User: What surface does this antibody Fv cover on its target, a CD59 glycoprotein-like protein from Euteleosteomorpha?
Target: MERCQYSDRYRTMKFLVLSLALALVFTTGSSLNCHRCVSRHAGQSCDLIMESCKPGKDACAAAKFTRAPFGQYQKCMAMSDCEMLKRNSYIEMKCCDGDMCNTF
Starting binder: VH: QVQLVQSGAEVKKPGSSVKVSCKASGGNFRFSYVSWVRQAPGQGLEWMGGIIPYIGRTNYAQKFQGRVTITADESTSTAYMELSSLRSEDTAVYYCARGDLRDPTGPWALDVWGQGTLVTVSS VL: AIRMTQSPSSVSASVGDRVTITCRASQGIEDVLAWYQQKPGRAPKLLISTASTLQSGVPSRFSGGGSGRGFTLTISSLQLEDFATYYCQQLYDTPYTFGQGTKVEIK

Predicted starting complex, target first:
């Protein structure tokens, strides 16, 4: 029995396992869902809706500016951006990564 | 190094509109507060309005409400100010300027300014 | 709208002089005030934020103070490059109004 036959089966099995792992990553990926409420003008209300986060937006944000005119908003964000903005003393920011977690 | 580069000078007739662009380079456009400030010849600074690009939220000085529209395009890092129904008293240099929302010490004073755009309104 | 009143309108001074510019708000604005320097034909330059925070690259001869309604910008020892117009701006509530300006001229 040739070593080449054993090597071919091993390579074939390794390739099949890699292909299955890639398919699992592809099929198990899901986007985060967040509350969305973002008005276009200061002082306007907004309707609370659901936002499915685009790739790279791995957090939900709920924010209140402590100065006029900025008000508040809820939306998808990158966690790194949300945590960076949270350090600002003029923004009361909640950053979270659970579905629809960005309630006030 | 953050820079704001504005569109060139314009000569306009009364009743027309002007749209001035403000392109950011070297950093943070989306987490800025972008303001528009004008200065008539020999006069002081007048705040017109501003926008927060990442949420698209605007605010206008009441004096310009209904005549000014401020927009932002995150994909090109460019803010725009359009002033309609131009009059001779709208002759001024128009500046864009930004504050950095990432600055933990807010509020966001205008730490970067464009070079200004002269808009002349004459018949 | 919050009115910002600067005084004096102008000051004539010599190199080395101490110059103080005052800015008053029509209502309380806490410390939410900025100071700018503008030279002719140039865009304004931020000097001070939040009433007293000196911006990076601004000489230490500049200082700001005050809170509530009354604010000052002080130049402790005036230099040739300091002859310019100075503006305050409140950032407490929109419209974010400026003072009328103070022109610092060489004697």
């Amino acid at each position: 029995m040739e070593r080449c036959q054993y090597s071919d089966r091993y390579r074939t099995m390794k390739f099949l396992v890699l292909s299955l792992a890639l398919a699992l990553v592809f099929t198990t990926g899901s986007s985060l869902n967040c509350h969305r409420c973002v008005s276009r003008h200061a002082g306007q209300s907004c309707d609370l809706i659901m936002e499915s986060c685009k790739p790279g937006k791995d957090a939900c944000a709920a924010a209140k500016f402590t100065r006029a005119p900025f008000g508040q908003y809820q939306k998808c964000m990158a966690m790194s951006d949300c945590e960076m903005l949270k350090r600002n003393s003029y923004i009361e920011m909640k950053c979270c990564d659970g579905d629809m977690c960005n309630t006030f | 190094q953050v820079q704001l580069v504005q569109s060139g000078a314009e000569v306009k007739k009364p009743g027309s509109s002007v749209k001035v662009s403000c392109k950011a380079s070297g950093g943070n456009f989306r987490f800025s507060y972008v303001s528009w400030v004008r200065q008539a010849p020999g006069q002081g600074l007048e705040w017109m309005g501003g926008i927060i690009p990442y949420i698209g939220r605007t605010n206008y000085a009441q004096k310009f409400q209904g005549r000014v529209t401020i927009t932002a395009d995150e994909s090109t890092s460019t803010a725009y100010m359009e002033l309609s129904s131009l009059r001779s008293e709208d002759t001024a240099v128009y500046y864009c300027a930004r504050g950095d929302l990432r600055d933990p010490t807010g509020p966001w004073a205008l730490d970067v300014w464009g070079q200004g755009t002269l808009v002349t309104v004459s018949s | 709208a919050i009115r910002m009143t600067q005084s004096p309108s102008s000051v004539s001074a010599s190199v080395g002089d101490r110059v103080t510019i005052t800015c008053r708000a029509s209502q309380g604005i806490e410390d939410v005030l900025a100071w700018y320097q503008q030279k002719p034909g140039r865009a304004p330059k931020l000097l001070i934020s939040t009433a007293s925070t000196l911006q990076s690259g601004v000489p230490s001869r500049f200082s700001g103070g005050g809170s509530g309604r009354g604010f000052t910008l002080t130049i402790s020892s005036l230099q040739l490059e300091d002859f310019a117009t100075y503006y305050c701006q409140q950032l407490y509530d929109t419209p974010y109004t400026f003072g009328q300006g103070t022109k610092v001229e060489i004697k």

Expert: It covers a strand face around target F65 and Y73, a helix bearing D81, M84 and L85, and loops around R40, P69 and Y90. Numbering is sequential along each chain. All structures and outcomes here are computed, not measured.

User: Were the binder to carry heavy-chain F31Q and T105S with light-chain Y92H, how would it fare?

Expert: Likely far worse than the parent sequence, with no reliable pose. Heavy-chain F31 rests on target M77, D81, M84 and L85, while the other mutated residues only graze the target. Losing that ring is a plausible cause, though it is not isolated.

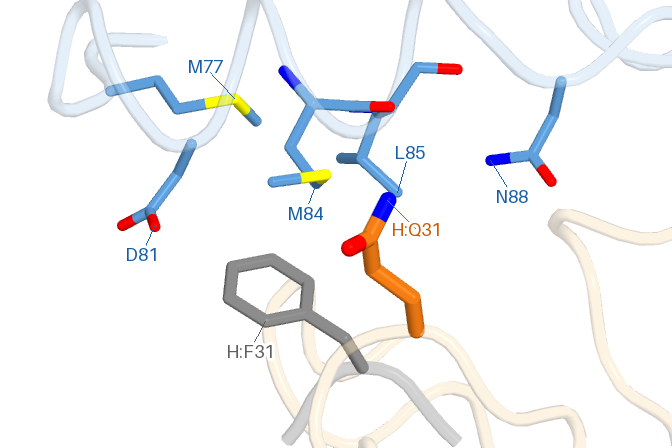
Heavy-chain F31Q beside target M77, D81, M84 and L85, with the old side chain gray, the new one orange and the target blue. Dashes in these pictures mark polar contacts in a single prediction; the description keeps to bonds found in a majority of the models.

User: Does heavy-chain R57T weaken or strengthen binding?

Expert: It weakens predicted binding. The arginine hydrogen-bonds to target S39 and to the backbones of S39 and Q72. Threonine keeps only the S39 backbone bond, probably because it lacks arginine's reach and multiple donors.

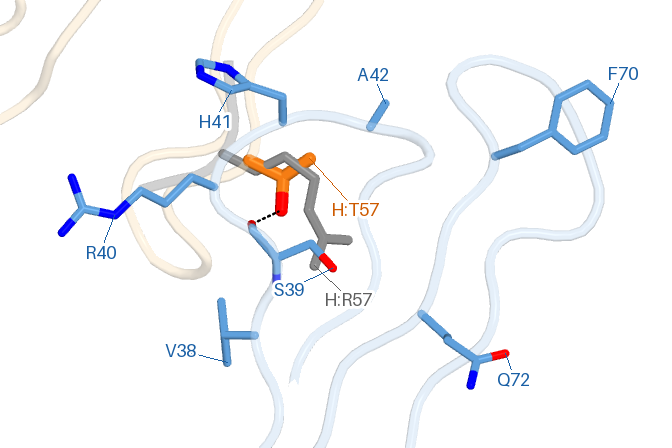
Heavy-chain R57T with target V38 to A42, F70 and Q72.

User: Categorise heavy-chain F31H with P107G.

Expert: Strongly affinity-reducing in the prediction, with no dependable pose. Histidine puts a more polar ring on the largely hydrophobic patch around target L85, and glycine removes the proline lying against target Y90. Either could be responsible.

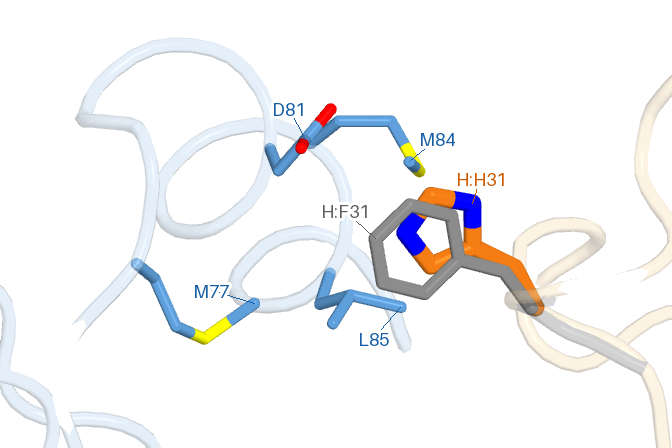
Heavy-chain F31H, laid onto the parent sequence's pose, with target M77, D81, M84 and L85.

User: How would a candidate with heavy-chain G56K and P104G fare?

Expert: Likely far worse, and its placement is uncertain. Heavy-chain P104 contacts target R87 and bonds through its backbone to S89, so glycine may loosen CDR-H3. Lysine also brings positive charge near target R40. The effects cannot be separated.

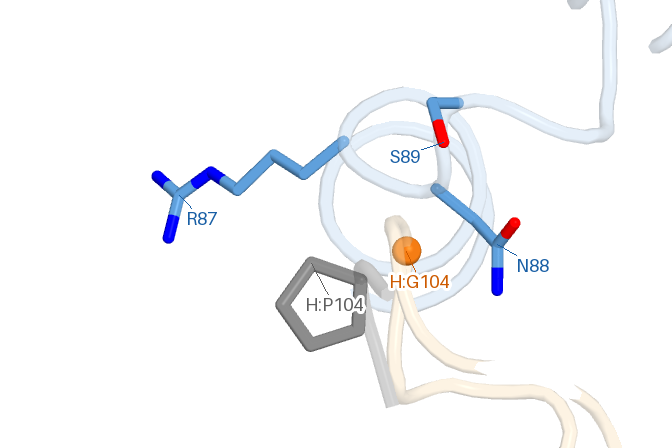
Heavy-chain P104G, laid onto the parent sequence's pose, with target R87, N88 and S89.

User: Does light-chain T94L weaken or strengthen binding?

Expert: It strengthens predicted binding, so this candidate becomes the parent sequence. Both residues touch target P69, but the larger, nonpolar leucine probably suits the proline ring better. Heavy-chain Y33 now meets that proline too.

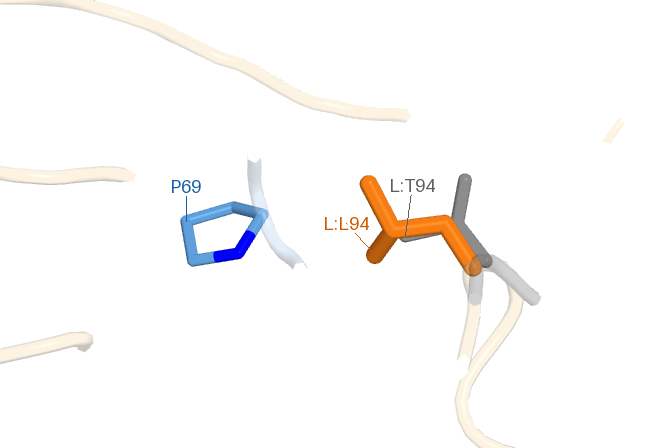
Light-chain T94L with target P69.

User: Categorise heavy-chain Y54H with G56S.

Expert: Predicted to be affinity-enhancing, and both mutations carry forward. Tyrosine hydrogen-bonds to target Y73 and lies against Y73, M77 and L85. Histidine stays against Y73 and hydrogen-bonds to target K75, while serine, like glycine, just brushes target R40. The new bonding may explain the gain, but neither mutation is tested alone.

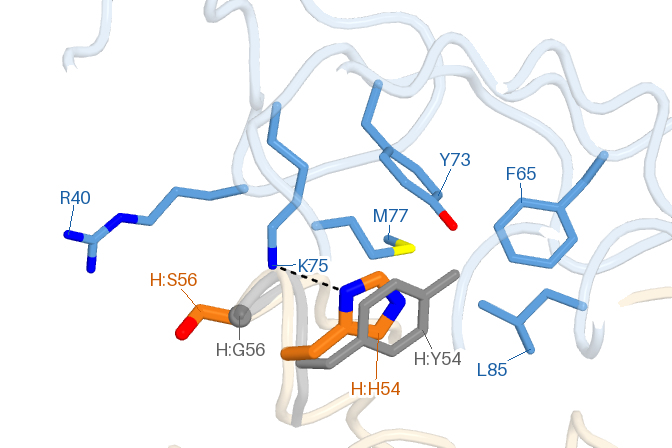
Heavy-chain Y54H and G56S with target R40, F65, Y73, K75, M77 and L85.

User: Were the binder to carry light-chain L94A, how would it fare?

Expert: Likely worse than the parent sequence. Alanine loses leucine's contact with target P69, which suggests this position needs size as well as hydrophobicity.

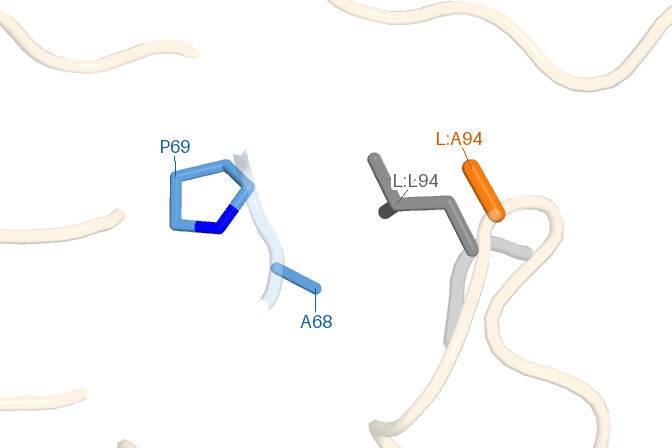
Light-chain L94A with target A68 and P69.

User: Does heavy-chain R102Y with light-chain D31N and V32L weaken or strengthen binding?

Expert: Neither; predicted binding is steady, and the parent sequence stays. Arginine touches target M84, whereas tyrosine covers M84 and L85 and hydrogen-bonds to D81. Light-chain L32 meets target R67, and light-chain N31 makes no lasting contact. The added contacts bring no net gain.

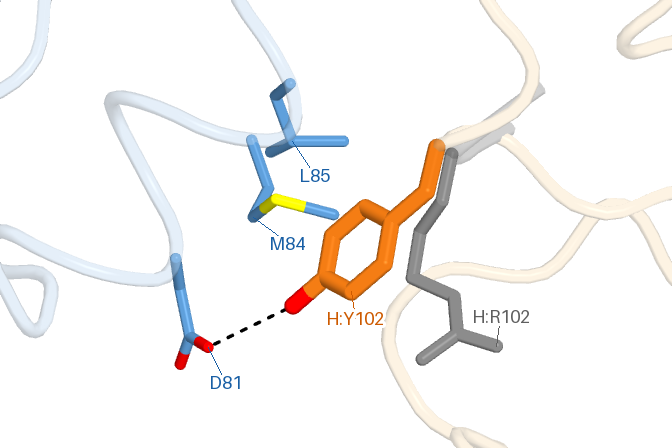
Heavy-chain R102Y with target D81, M84 and L85.

User: Categorise heavy-chain G99A with R102Y.

Expert: Affinity-reducing, by prediction. Tyrosine makes the same helix contacts, and neither glycine nor alanine holds the target. However, heavy-chain W108 leaves target F65 and P69 for R67. The added methyl may reshape CDR-H3, though that is an inference from a paired change.

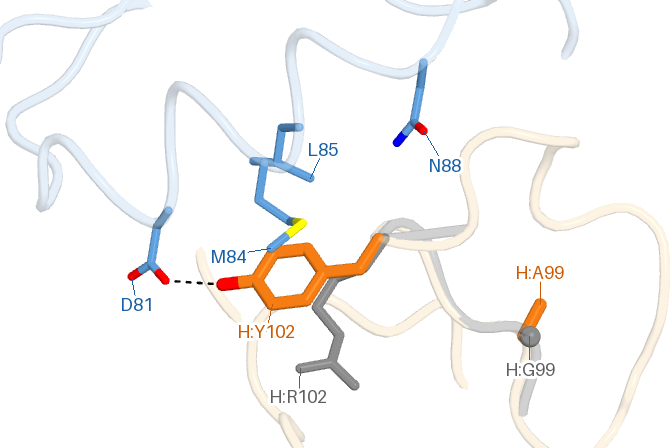
Heavy-chain R102Y and G99A with target D81, M84, L85 and N88.

User: How would heavy-chain P53V and R102Y with light-chain D31N fare?

Expert: Likely on par with the parent sequence. Tyrosine again engages the target helix, valine makes no stable contact, and asparagine only skims target Y90. Heavy-chain H54 trades its bonds to target K75 for bonding to Y73, so gains and losses may cancel.

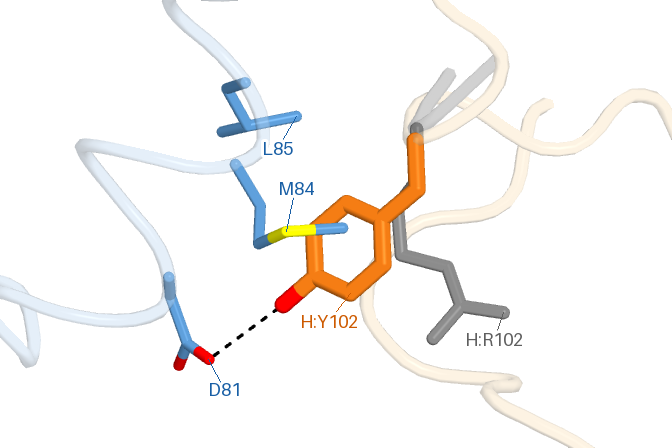
Heavy-chain R102Y with target D81, M84 and L85.

User: Does heavy-chain I55E with R102Y weaken or strengthen binding?

Expert: It greatly weakens predicted binding, leaving no trustworthy pose. Isoleucine sits against target V38 and Y73, where burying a charge would be costly. Since the tyrosine is tolerated in other candidates, glutamate is the likelier cause.

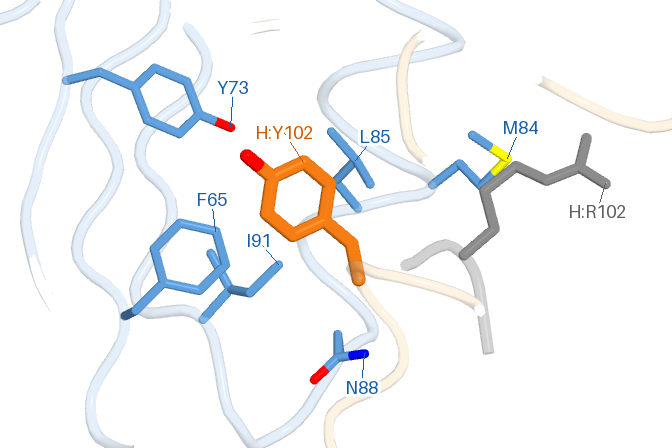
Heavy-chain R102Y, laid onto the parent sequence's pose, with target F65, Y73, M84, L85, N88 and I91.

User: Categorise heavy-chain D103G.

Expert: Predicted to be strongly affinity-reducing. The residue's backbone bond shifts from target N88 to Y90, heavy-chain P104 loses target R87, and heavy-chain W108 loses target F65 and P69. Glycine may make the loop too flexible, but the contacts alone do not explain so large a drop.

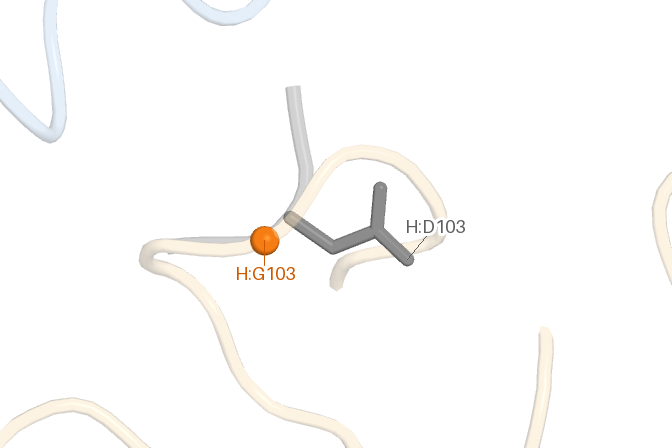
A close-up of heavy-chain D103G, with no target residue near enough to be drawn.

User: Were the binder to carry light-chain V32L alone, how would it fare?

Expert: Likely about the same as the parent sequence. Valine grazes target R67 and Y90, and leucine settles against Y90 without evident benefit.

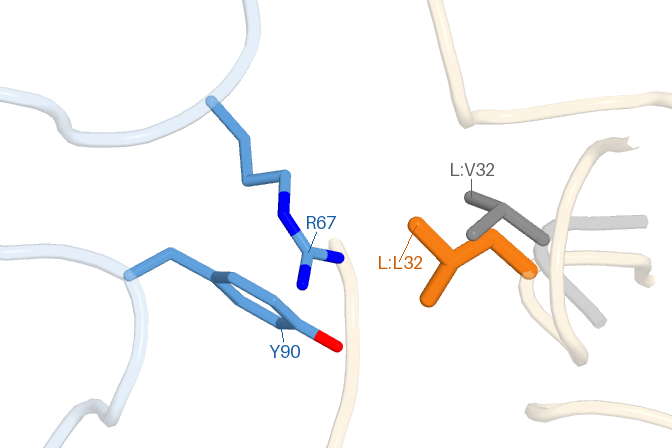
Light-chain V32L with target R67 and Y90.

User: Do heavy-chain R30E and R102Y with light-chain Y96A weaken or strengthen binding?

Expert: They strengthen predicted binding, giving a new parent sequence. Heavy-chain R30 forms a salt bridge with target D81 but sits near the like-charged target K57; glutamate makes no lasting contact. Heavy-chain Y102 bonds to D81 and covers M84 and L85, while light-chain A96 gives up contact with target A68. Relieved repulsion or extra room may help, but no single mutation can be credited.

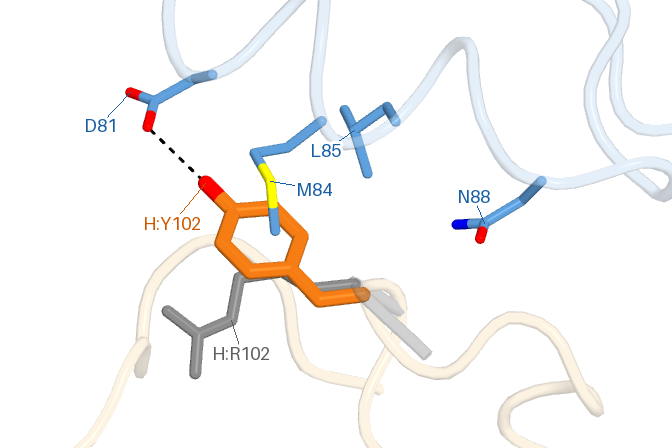
Heavy-chain R102Y with target D81, M84, L85 and N88.

User: Categorise heavy-chain Y102F and D103S with light-chain E30D.

Expert: Affinity-neutral in the prediction, so the parent sequence stays. Phenylalanine loses the bond to target D81, but still covers M84 and L85 and adds a backbone bond to N88. Serine keeps the backbone bond to target Y90. The shorter light-chain D30 loses the salt bridge to target R67. Neither lost interaction appears essential in this combination.

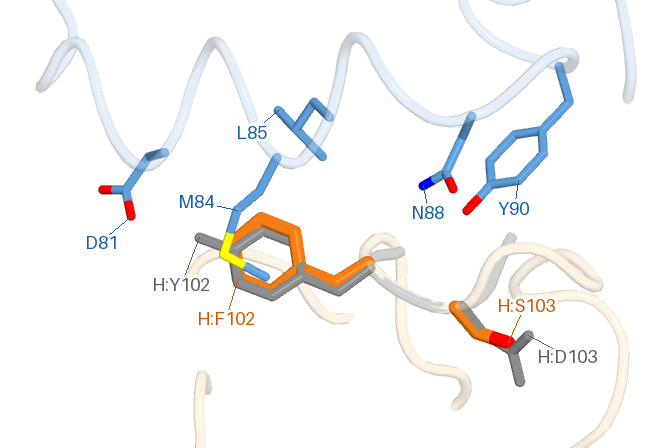
Heavy-chain Y102F and D103S with target D81, M84, L85, N88 and Y90.

User: Which design comes out best overall?

Expert: The one carrying heavy-chain R30E, Y54H, G56S and R102Y with light-chain T94L and Y96A. It is predicted to bind far better than the start, with a confidently modelled interface.
Final binder: VH: QVQLVQSGAEVKKPGSSVKVSCKASGGNFEFSYVSWVRQAPGQGLEWMGGIIPHISRTNYAQKFQGRVTITADESTSTAYMELSSLRSEDTAVYYCARGDLYDPTGPWALDVWGQGTLVTVSS VL: AIRMTQSPSSVSASVGDRVTITCRASQGIEDVLAWYQQKPGRAPKLLISTASTLQSGVPSRFSGGGSGRGFTLTISSLQLEDFATYYCQQLYDLPATFGQGTKVEIK

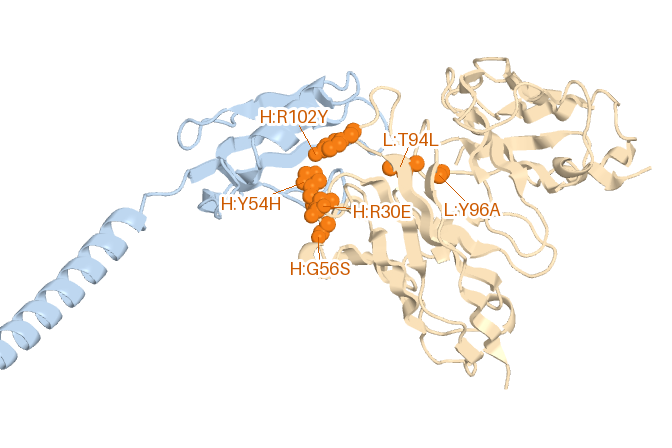
The whole final complex, with the target pale blue, the binder pale orange and side chains that differ from the start as orange spheres.

User: What does this target want from a binder?

Expert: The predictions favor nonpolar cover for its hydrophobic patches: heavy-chain F31 on the helix around target L85, heavy-chain I55 on target V38 and Y73, and a leucine at light-chain 94 on target P69. An aromatic ring at heavy-chain 102 also fits the helix, though it brings no proven gain by itself.

Among polar contacts, they favor a long donor, heavy-chain R57, reaching target S39 and Q72. Heavy-chain H54 near target K75 is favored in company with heavy-chain S56. CDR-H3 should keep its backbone bonds around target N88 and Y90, with heavy-chain P107 and W108 against Y90.

They disfavor shortening heavy-chain 57 or light-chain 94, and glycine at heavy-chain 103, where serine appears tolerated. On evidence from combined mutations only, also avoid polar residues at heavy-chain 31, glutamate at 55, lysine at 56, alanine at 99 and glycine in place of the CDR-H3 prolines.